A binder for this site on glycine reductase from a Bacilli bacterium has a mixed surface to cover. Hydrophobic side chains lie among charged ones, on helices and on loops whose backbone offers hydrogen-bond partners. The problem is to bury the greasy parts without leaving polar groups stranded away from water. All structures and binding outcomes here are computed, not measured.

Target sequence: MILIVTNNPQVYEMCKDKNIIYLENQGFVDVLGKVRDLVHHNYMLLTHPLASNLMPDKTIYKTVILEQGSELDYGSLNVIEDAVFFASKVKRKLSTTLLTEDILEDMQLVDLEMVKDVLQEVMEG

The starting design is a three-helix minibinder of 67 residues: DEWEELEKILERLAEFAEEDPDDREDWKEYLKKLRERAEKYDEYFKRRGFEGPLDKFIKLIDILLEQ

Computed backbone of the complex, before any changes:
Amino acid sequence: MILIVTNNPQVYEMCKDKNIIYLENQGFVDVLGKVRDLVHHNYMLLTHPLASNLMPDKTIYKTVILEQGSELDYGSLNVIEDAVFFASKVKRKLSTTLLTEDILEDMQLVDLEMVKDVLQEVMEG
Amino acid sequence: DEWEELEKILERLAEFAEEDPDDREDWKEYLKKLRERAEKYDEYFKRRGFEGPLDKFIKLIDILLEQ
């Protein structure tokens, strides 16, 4: 069973009739935390949790796609723990600049593009 | 087909994030480390048939590093 975890409204609108956890108005760290919990509940990663993290202090939107398994997958555990650790080491500069709607939409599109092929396969299959 | 549009979006986001010359060098160092982590798990996703998104991610990193 395929499961989509996202805080990205464009992914939600595309996939709202699918098995999806939509973390509305939550941040990147919240998405990683949910994914880590799911891996501990025997879900296996289909996409890398750091995909689309091209800007260390501006990554807001994150989509991760998982598949339900029957036991703890140590490969997925290693990937998500490494991703959480890497994200925690990134120097974050506080920005006083308000994010415009156009910048937010750009961030949403980058996130979607990184997982679009998997999403299309899930929706067709 | 969507690569040119995605590249333009990434350039806008990079300009938005880049206010200091040191930020650009720090950003490139971050991208190199990110690329290394993506490559670390390439075989894991390949074995499961999901290497495509990761390959796309690495390609975008390389475009930005070349900038």

Every change is made in the binder. Each design is built on the current lead, the best design so far, and compared with it.

## Design 1

L10->A + A38->I + F50->R is predicted to bind more tightly than the start. On binder helix 1, alanine gives up the leucine's contacts with target L54 and V110. On helix 2, the larger I38 reaches target H48 and L50, and on helix 3, R50 stays against target L46 while adding a salt bridge to E121. The new packing and charge pairing are both plausible contributors. All three changes are carried forward.

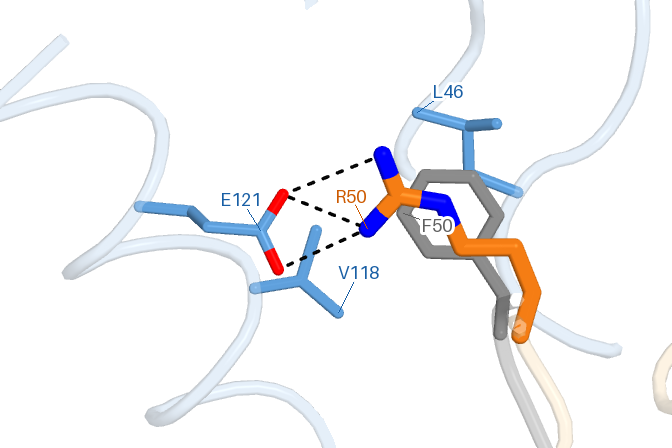
F50->R near target L46, V118 and E121, with the old side chain gray, the new one orange and target residues blue. Throughout, dashed lines are the polar contacts of just the one model drawn; some don't hold up in repeat predictions, and the text doesn't count them.

## Design 2

K40->R + Y44->N + F57->Y is predicted to weaken binding greatly, and the lead stands. The variant cannot be placed reliably on the target, so only the old contacts offer clues. Binder K40 pairs with target D82, Y44 hydrogen-bonds to target D73 and S76, and F57 lies against the target's A51–L54 loop and M114. Asparagine may be too short to stand in for Y44, and a hydroxyl may fit poorly at position 57.

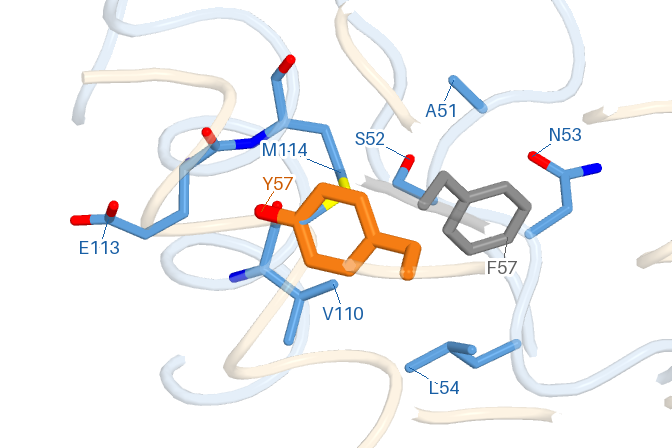
F57->Y, with the variant laid onto the earlier pose, near target A51–L54 and M114.

## Design 3

L13->A + R37->S + K40->R leaves predicted binding about the same and is not kept. Binder position 13, on helix 1, loses touch with target I103 and D106. On helix 2, S37 still meets target F86 but gives up the salt bridge to D82, while R40 preserves the one lysine made. Some trimming is apparently tolerated here, and K40->R looks an unlikely culprit in design 2.

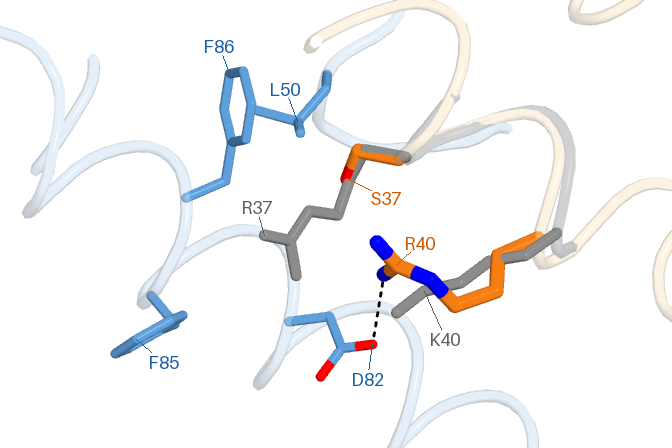
R37->S and K40->R near target D82, F85 and F86.

## Design 4

With L31->D + K56->E, the design is predicted to bind far more weakly, and it has no trustworthy placement. In the lead, binder L31 on helix 2 touches target L54, and K56 on helix 3 forms a salt bridge with target E113. One change would put a carboxylate against a leucine, the other against a second carboxylate. Either could be costly, and both are dropped.

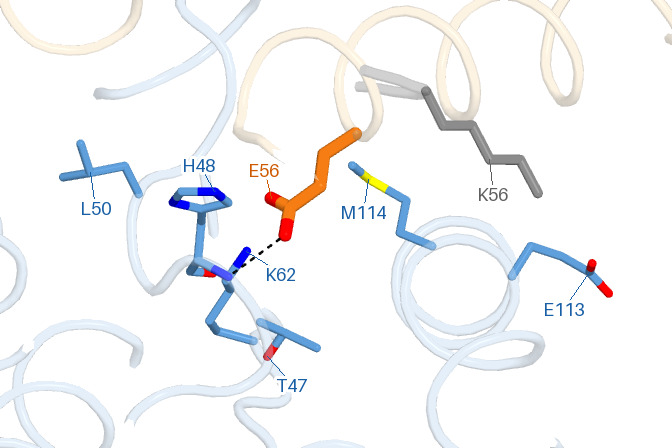
K56->E with target residues including E113 and M114.

## Design 5

D20->A + P21->G is predicted to strengthen binding and becomes the current lead. Neither old residue, at the end of binder helix 1 and in the following loop, holds a lasting contact. A20 only grazes target K58 and L98, and G21 stays clear. Binder L13 and F16 gain target M107 and A17 gains M55, though binder D23 loses its salt bridge to target K93. The local contacts explain little; a more flexible turn may let the helix settle differently.

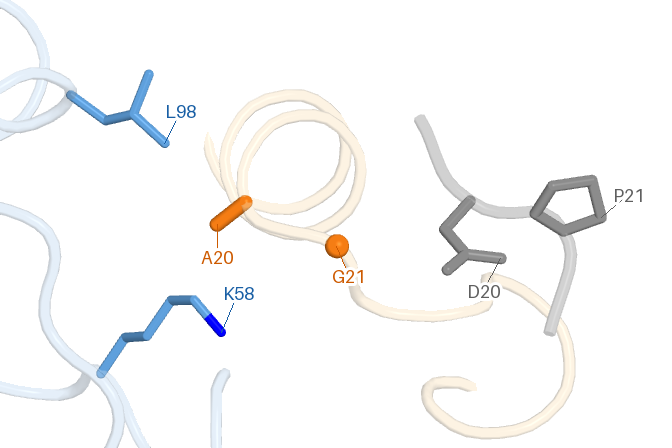
D20->A and P21->G, with the old binder laid onto the new pose, near target K58 and L98.

## Design 6

A17->N + D22->Y + L65->I is predicted to bind more tightly. Binder N17, on helix 1, keeps the contact with target M55 and adds a hydrogen bond to the backbone of L54. In the binder's loop, D22 pairs with target K58 but also sits near the like-charged D57. Tyrosine instead lies against target P56, D57 and K93 and bonds to the K91 backbone.

Position 65, on binder helix 3, makes no lasting contact either way, so the first two changes are the likelier contributors. All three join the lead.

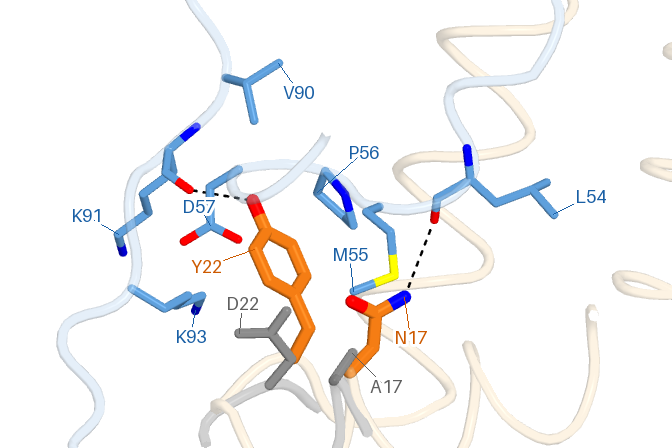
D22->Y and A17->N near target L54–D57, K91 and K93.

## Design 7

L6->W + Y30->I + L60->Y is predicted to weaken binding sharply and is discarded. Binder W6, on helix 1, adds target L54 and a hydrogen bond to E113, and Y60 on helix 3 also presses on L54. On helix 2, however, I30 loses the tyrosine's contact with target F86 and its bond to the N53 backbone. Binder N17 loses its backbone bond too. The added bulk may displace interactions worth more than the new ones.

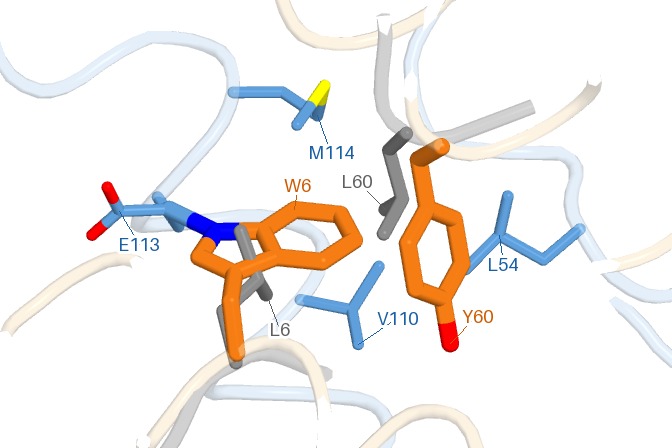
L6->W and L60->Y near target L54, V110, E113 and M114.

## Design 8

The pair A10->T + L60->F is predicted to bind more weakly, so the lead is unchanged. Binder T10 loses alanine's faint contact with target L54, while F60 meets target L54 and M114 more fully than leucine does. Binder N17 again loses its bond to the target's L54 backbone. Larger neighbours may shift this loop out of register.

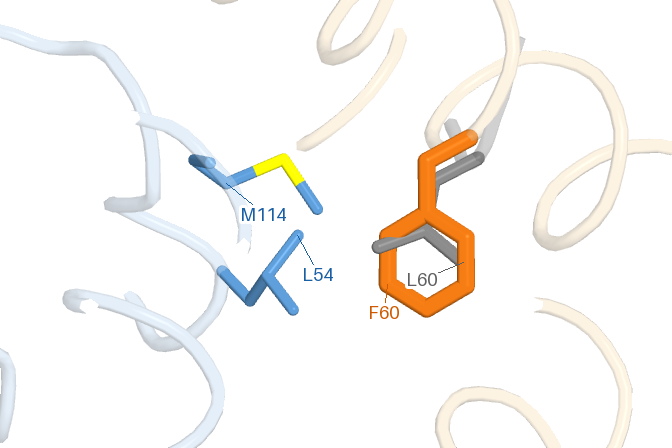
L60->F near target L54 and M114.

## Design 9

N17->T + Y44->H is predicted to weaken binding and is not adopted. Binder T17 only brushes target M55 and P56, without asparagine's backbone bond. On helix 2, H44 touches target G75 and S76 but lacks tyrosine's hydrogen bonds to D73 and S76. Both replacements are polar, but they seem too short to reach the same partners.

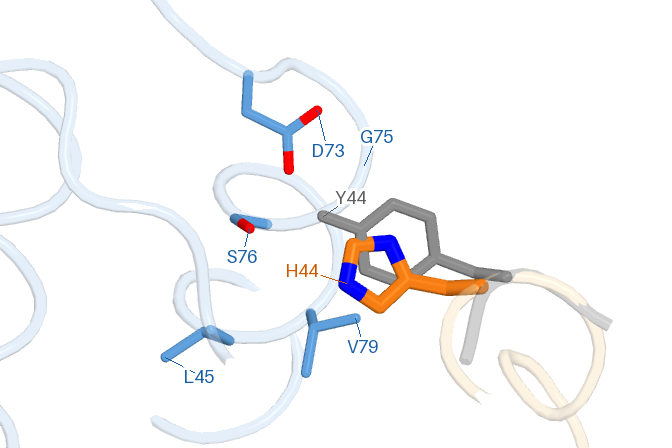
Y44->H near target D73, G75, S76 and V79.

## Design 10

I38->T + Y41->I + F57->Y is predicted to bind much more weakly and is set aside. Binder T38 gains a backbone hydrogen bond with target H48 but loses L50. I41, also on helix 2, trades target N78 and D82 for H48 and L50. Binder Y57 bonds to the backbone of target L50, S52 and N53. New hydrogen bonds need not pay, since they replace bonds to water and may require the loop to move.

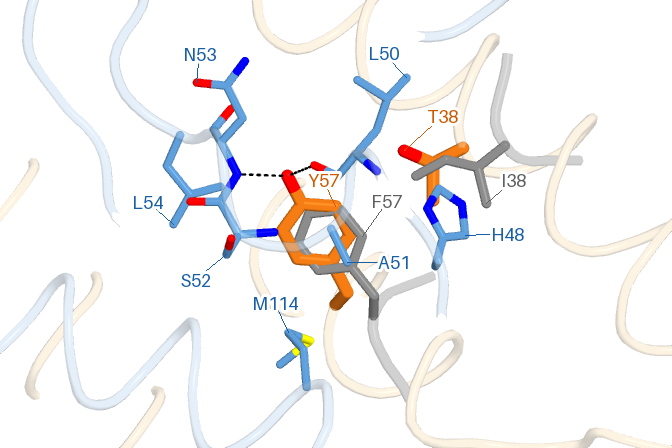
F57->Y and I38->T near target H48, L50–L54 and M114.

## Design 11

For I9->N + I38->K + Y41->T, the prediction is much weaker binding, and the lead holds. Binder N9, on helix 1, retains target D106 but loses L109 and V110. K38 no longer meets target H48 and L50, and T41 keeps only V79. Each change replaces a largely nonpolar side chain with a more polar one, so lost hydrophobic burial is a reasonable explanation.

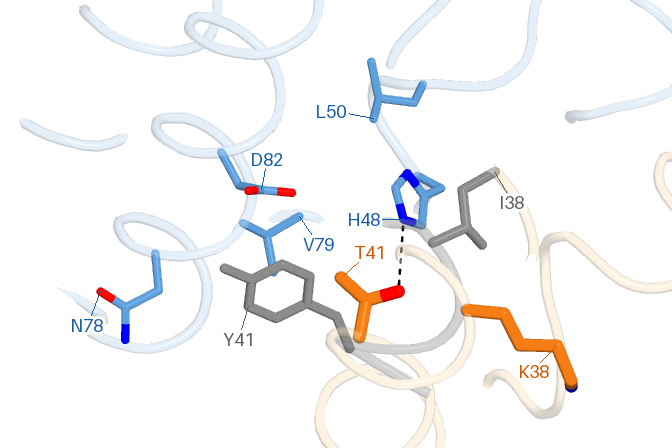
Y41->T and I38->K near target H48, L50, N78, V79 and D82.

## Design 12

R37->I + Y41->R is predicted to bind about as tightly as the lead, which stays. Binder I37 touches target F86 but cannot pair with D82. R41 forms its own salt bridge to that aspartate and still lies along target N78 and V79. Its long side chain may preserve coverage that isoleucine and threonine cannot.

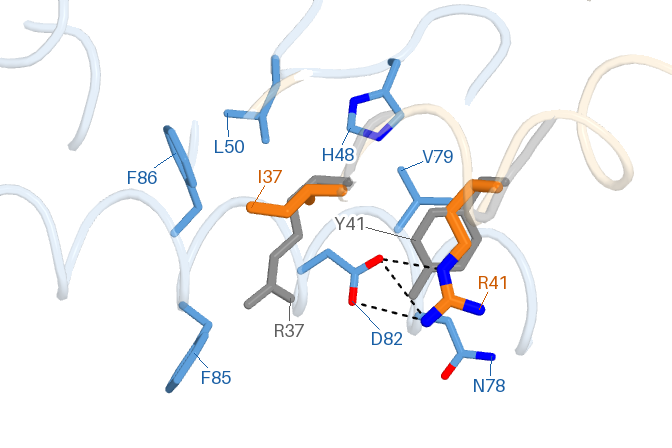
Y41->R and R37->I near target N78, V79, D82 and F86.

## Design 13

L13->D + K40->A + F57->Y is predicted to weaken binding severely and is dropped. Binder D13 loses target M55 and I103 and brings a negative charge close to D106. A40 gives up the salt bridge to target D82, and Y57 again bonds to the target loop's backbone. Tyrosine at 57 recurs in poor designs, but the charge clash is an equally credible cause here.

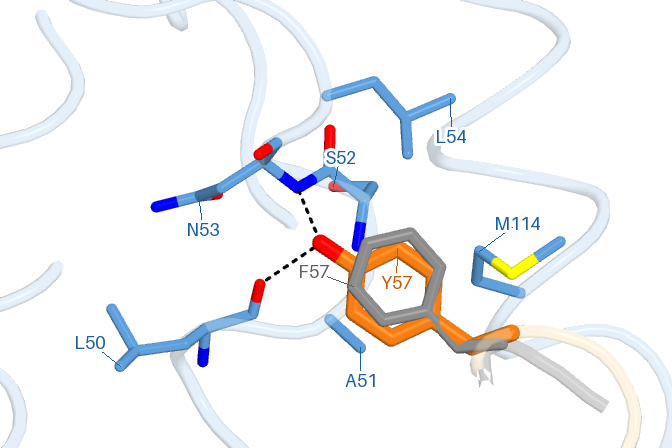
F57->Y near target L50–L54 and M114.

## Design 14

R37->I alone makes no real difference to predicted binding and is not retained. Binder I37 keeps target F86 and loses the salt bridge to D82, while binder Y41 gains a hydrogen bond to that aspartate. With K40 also at hand, the R37 bridge appears dispensable. Comparison with design 12 suggests that Y41->R is roughly neutral alongside I37.

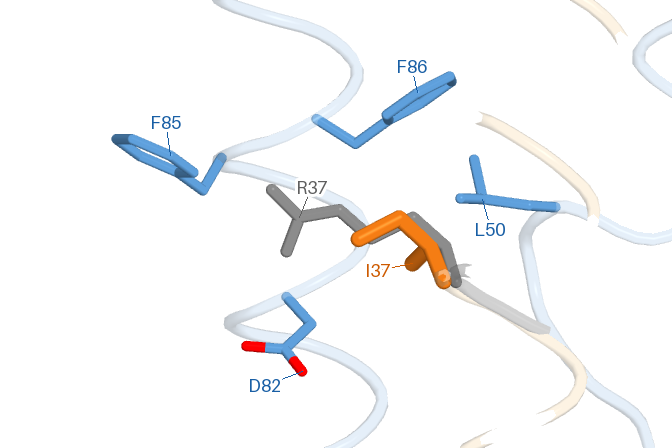
R37->I near target L50, D82, F85 and F86.

## Design 15

L6->I + E19->P + F45->Y is predicted to bind far more weakly and goes no further. Binder I6 loses target V110 and M114. P19 loses a backbone hydrogen bond with target T97, and proline may also distort helix 1. On helix 2, Y45 bonds to the backbone of target T47 and H48 but loses L45 and V79. The damage could come from any of these sites.

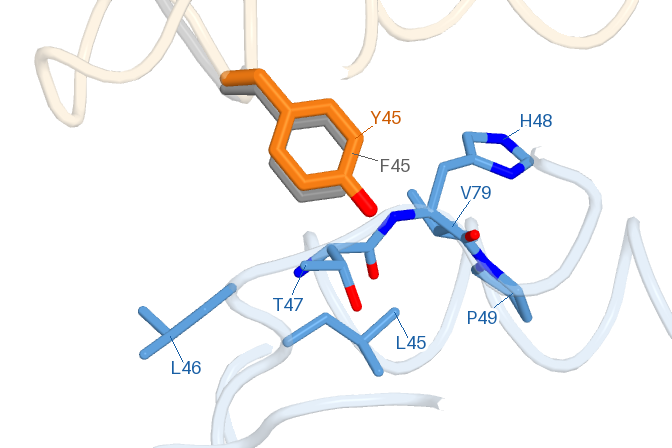
F45->Y near target L45–P49 and V79.

## Design 16

A10->Q + L34->R is predicted to weaken binding greatly, leaving the lead in place. Binder Q10 only skims target L54 and V110. On helix 2, R34 keeps leucine's contacts with target L50 and F86 and bonds to the L50 and N53 backbone, while binder N17 and E19 lose their hydrogen bonds to the target. Holding a charge among hydrophobic side chains probably costs more than the new bonds return.

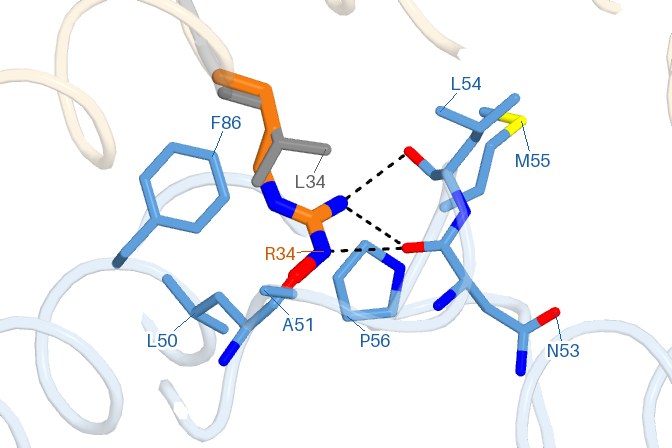
L34->R near target L50, N53 and F86.

## Design 17

The single change W27->Y is predicted to bind more tightly and becomes the current lead. Both rings, on binder helix 2, rest against target P56 and hydrogen-bond to the L54 backbone, so their own contacts do not explain the gain. Nearby, binder A20 gains target T97 and a backbone bond with S95, and Y30 reaches V90, though a few contacts lapse elsewhere. The smaller ring may let this end sit closer.

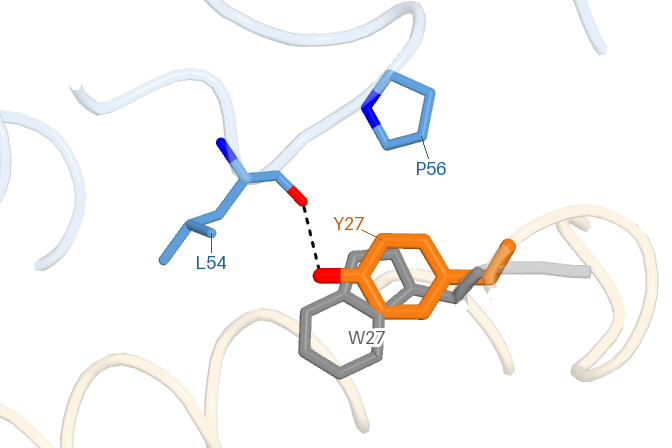
W27->Y near target L54 and P56.

## Design 18

R12->N + L13->I + F57->T is predicted to bind much more weakly and is not kept. Binder N12 reduces a salt bridge with target D106 to a hydrogen bond, while I13 keeps leucine's contacts and adds target V110. T57 holds only target A51, losing S52, N53, L54 and M114. Removing the ring is the likeliest cause, although the weaker pairing with D106 may contribute.

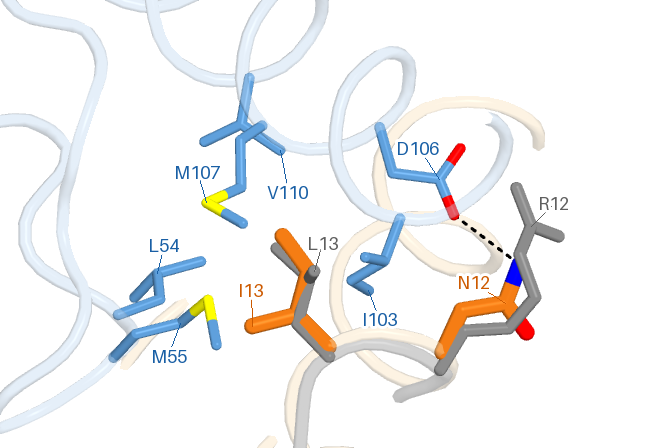
L13->I and R12->N near target M55, I103, D106 and V110.

## Design 19

E2->R leaves predicted binding essentially unchanged, and the lead stays. At the start of binder helix 1, glutamate pairs with target K116 but lies near E113. Arginine escapes that repulsion, only to lose the salt bridge and approach the like-charged K116. Neither charge seems clearly preferable here.

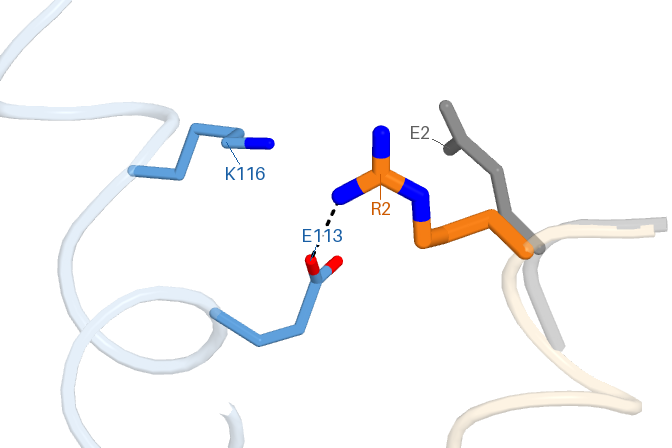
E2->R near target E113 and K116.

## What the target asks of a binder

Design 17 is the best overall, with a confidently modelled interface and much tighter predicted binding than the start. It carries L10->A + A17->N + D20->A + P21->G + D22->Y + W27->Y + A38->I + F50->R + L65->I.

Final sequence: DEWEELEKIAERLAEFNEEAGYDREDYKEYLKKLRERIEKYDEYFKRRGREGPLDKFIKLIDILIEQ

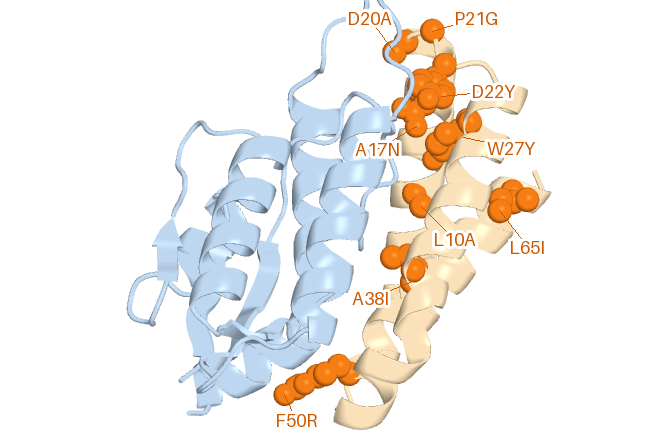
The final complex, with the target pale blue, the binder pale orange and side chains that differ from the start as orange spheres.

The predictions favor nonpolar coverage of the target's L45–P56 stretch and the helix bearing V110 and M114. Binder L6, I9, L34, I38, F45 and F57 supply it. Every design replacing F57 is predicted to bind far more weakly, although none changes it alone.

They also favor polar groups with the right reach. Binder N17, Y27 and Y30 bond to the target backbone at N53 and L54, Y22 to that of K91, and Y44 to target D73 and S76. Of the changes kept, only W27->Y is tested alone. Position 41 seems to need a long side chain, tyrosine or arginine, and the small A10, A20 and G21 appear to suit the fit.

Positive binder residues R12, K40, R50 and K56 complement target D106, D82, E121 and E113, while positions 2 and 37 tolerate substitution. The predictions argue against acids facing target acids, charges in hydrophobic patches, proline at binder position 19 and extra bulk crowding target L54, even when such changes bring new hydrogen bonds.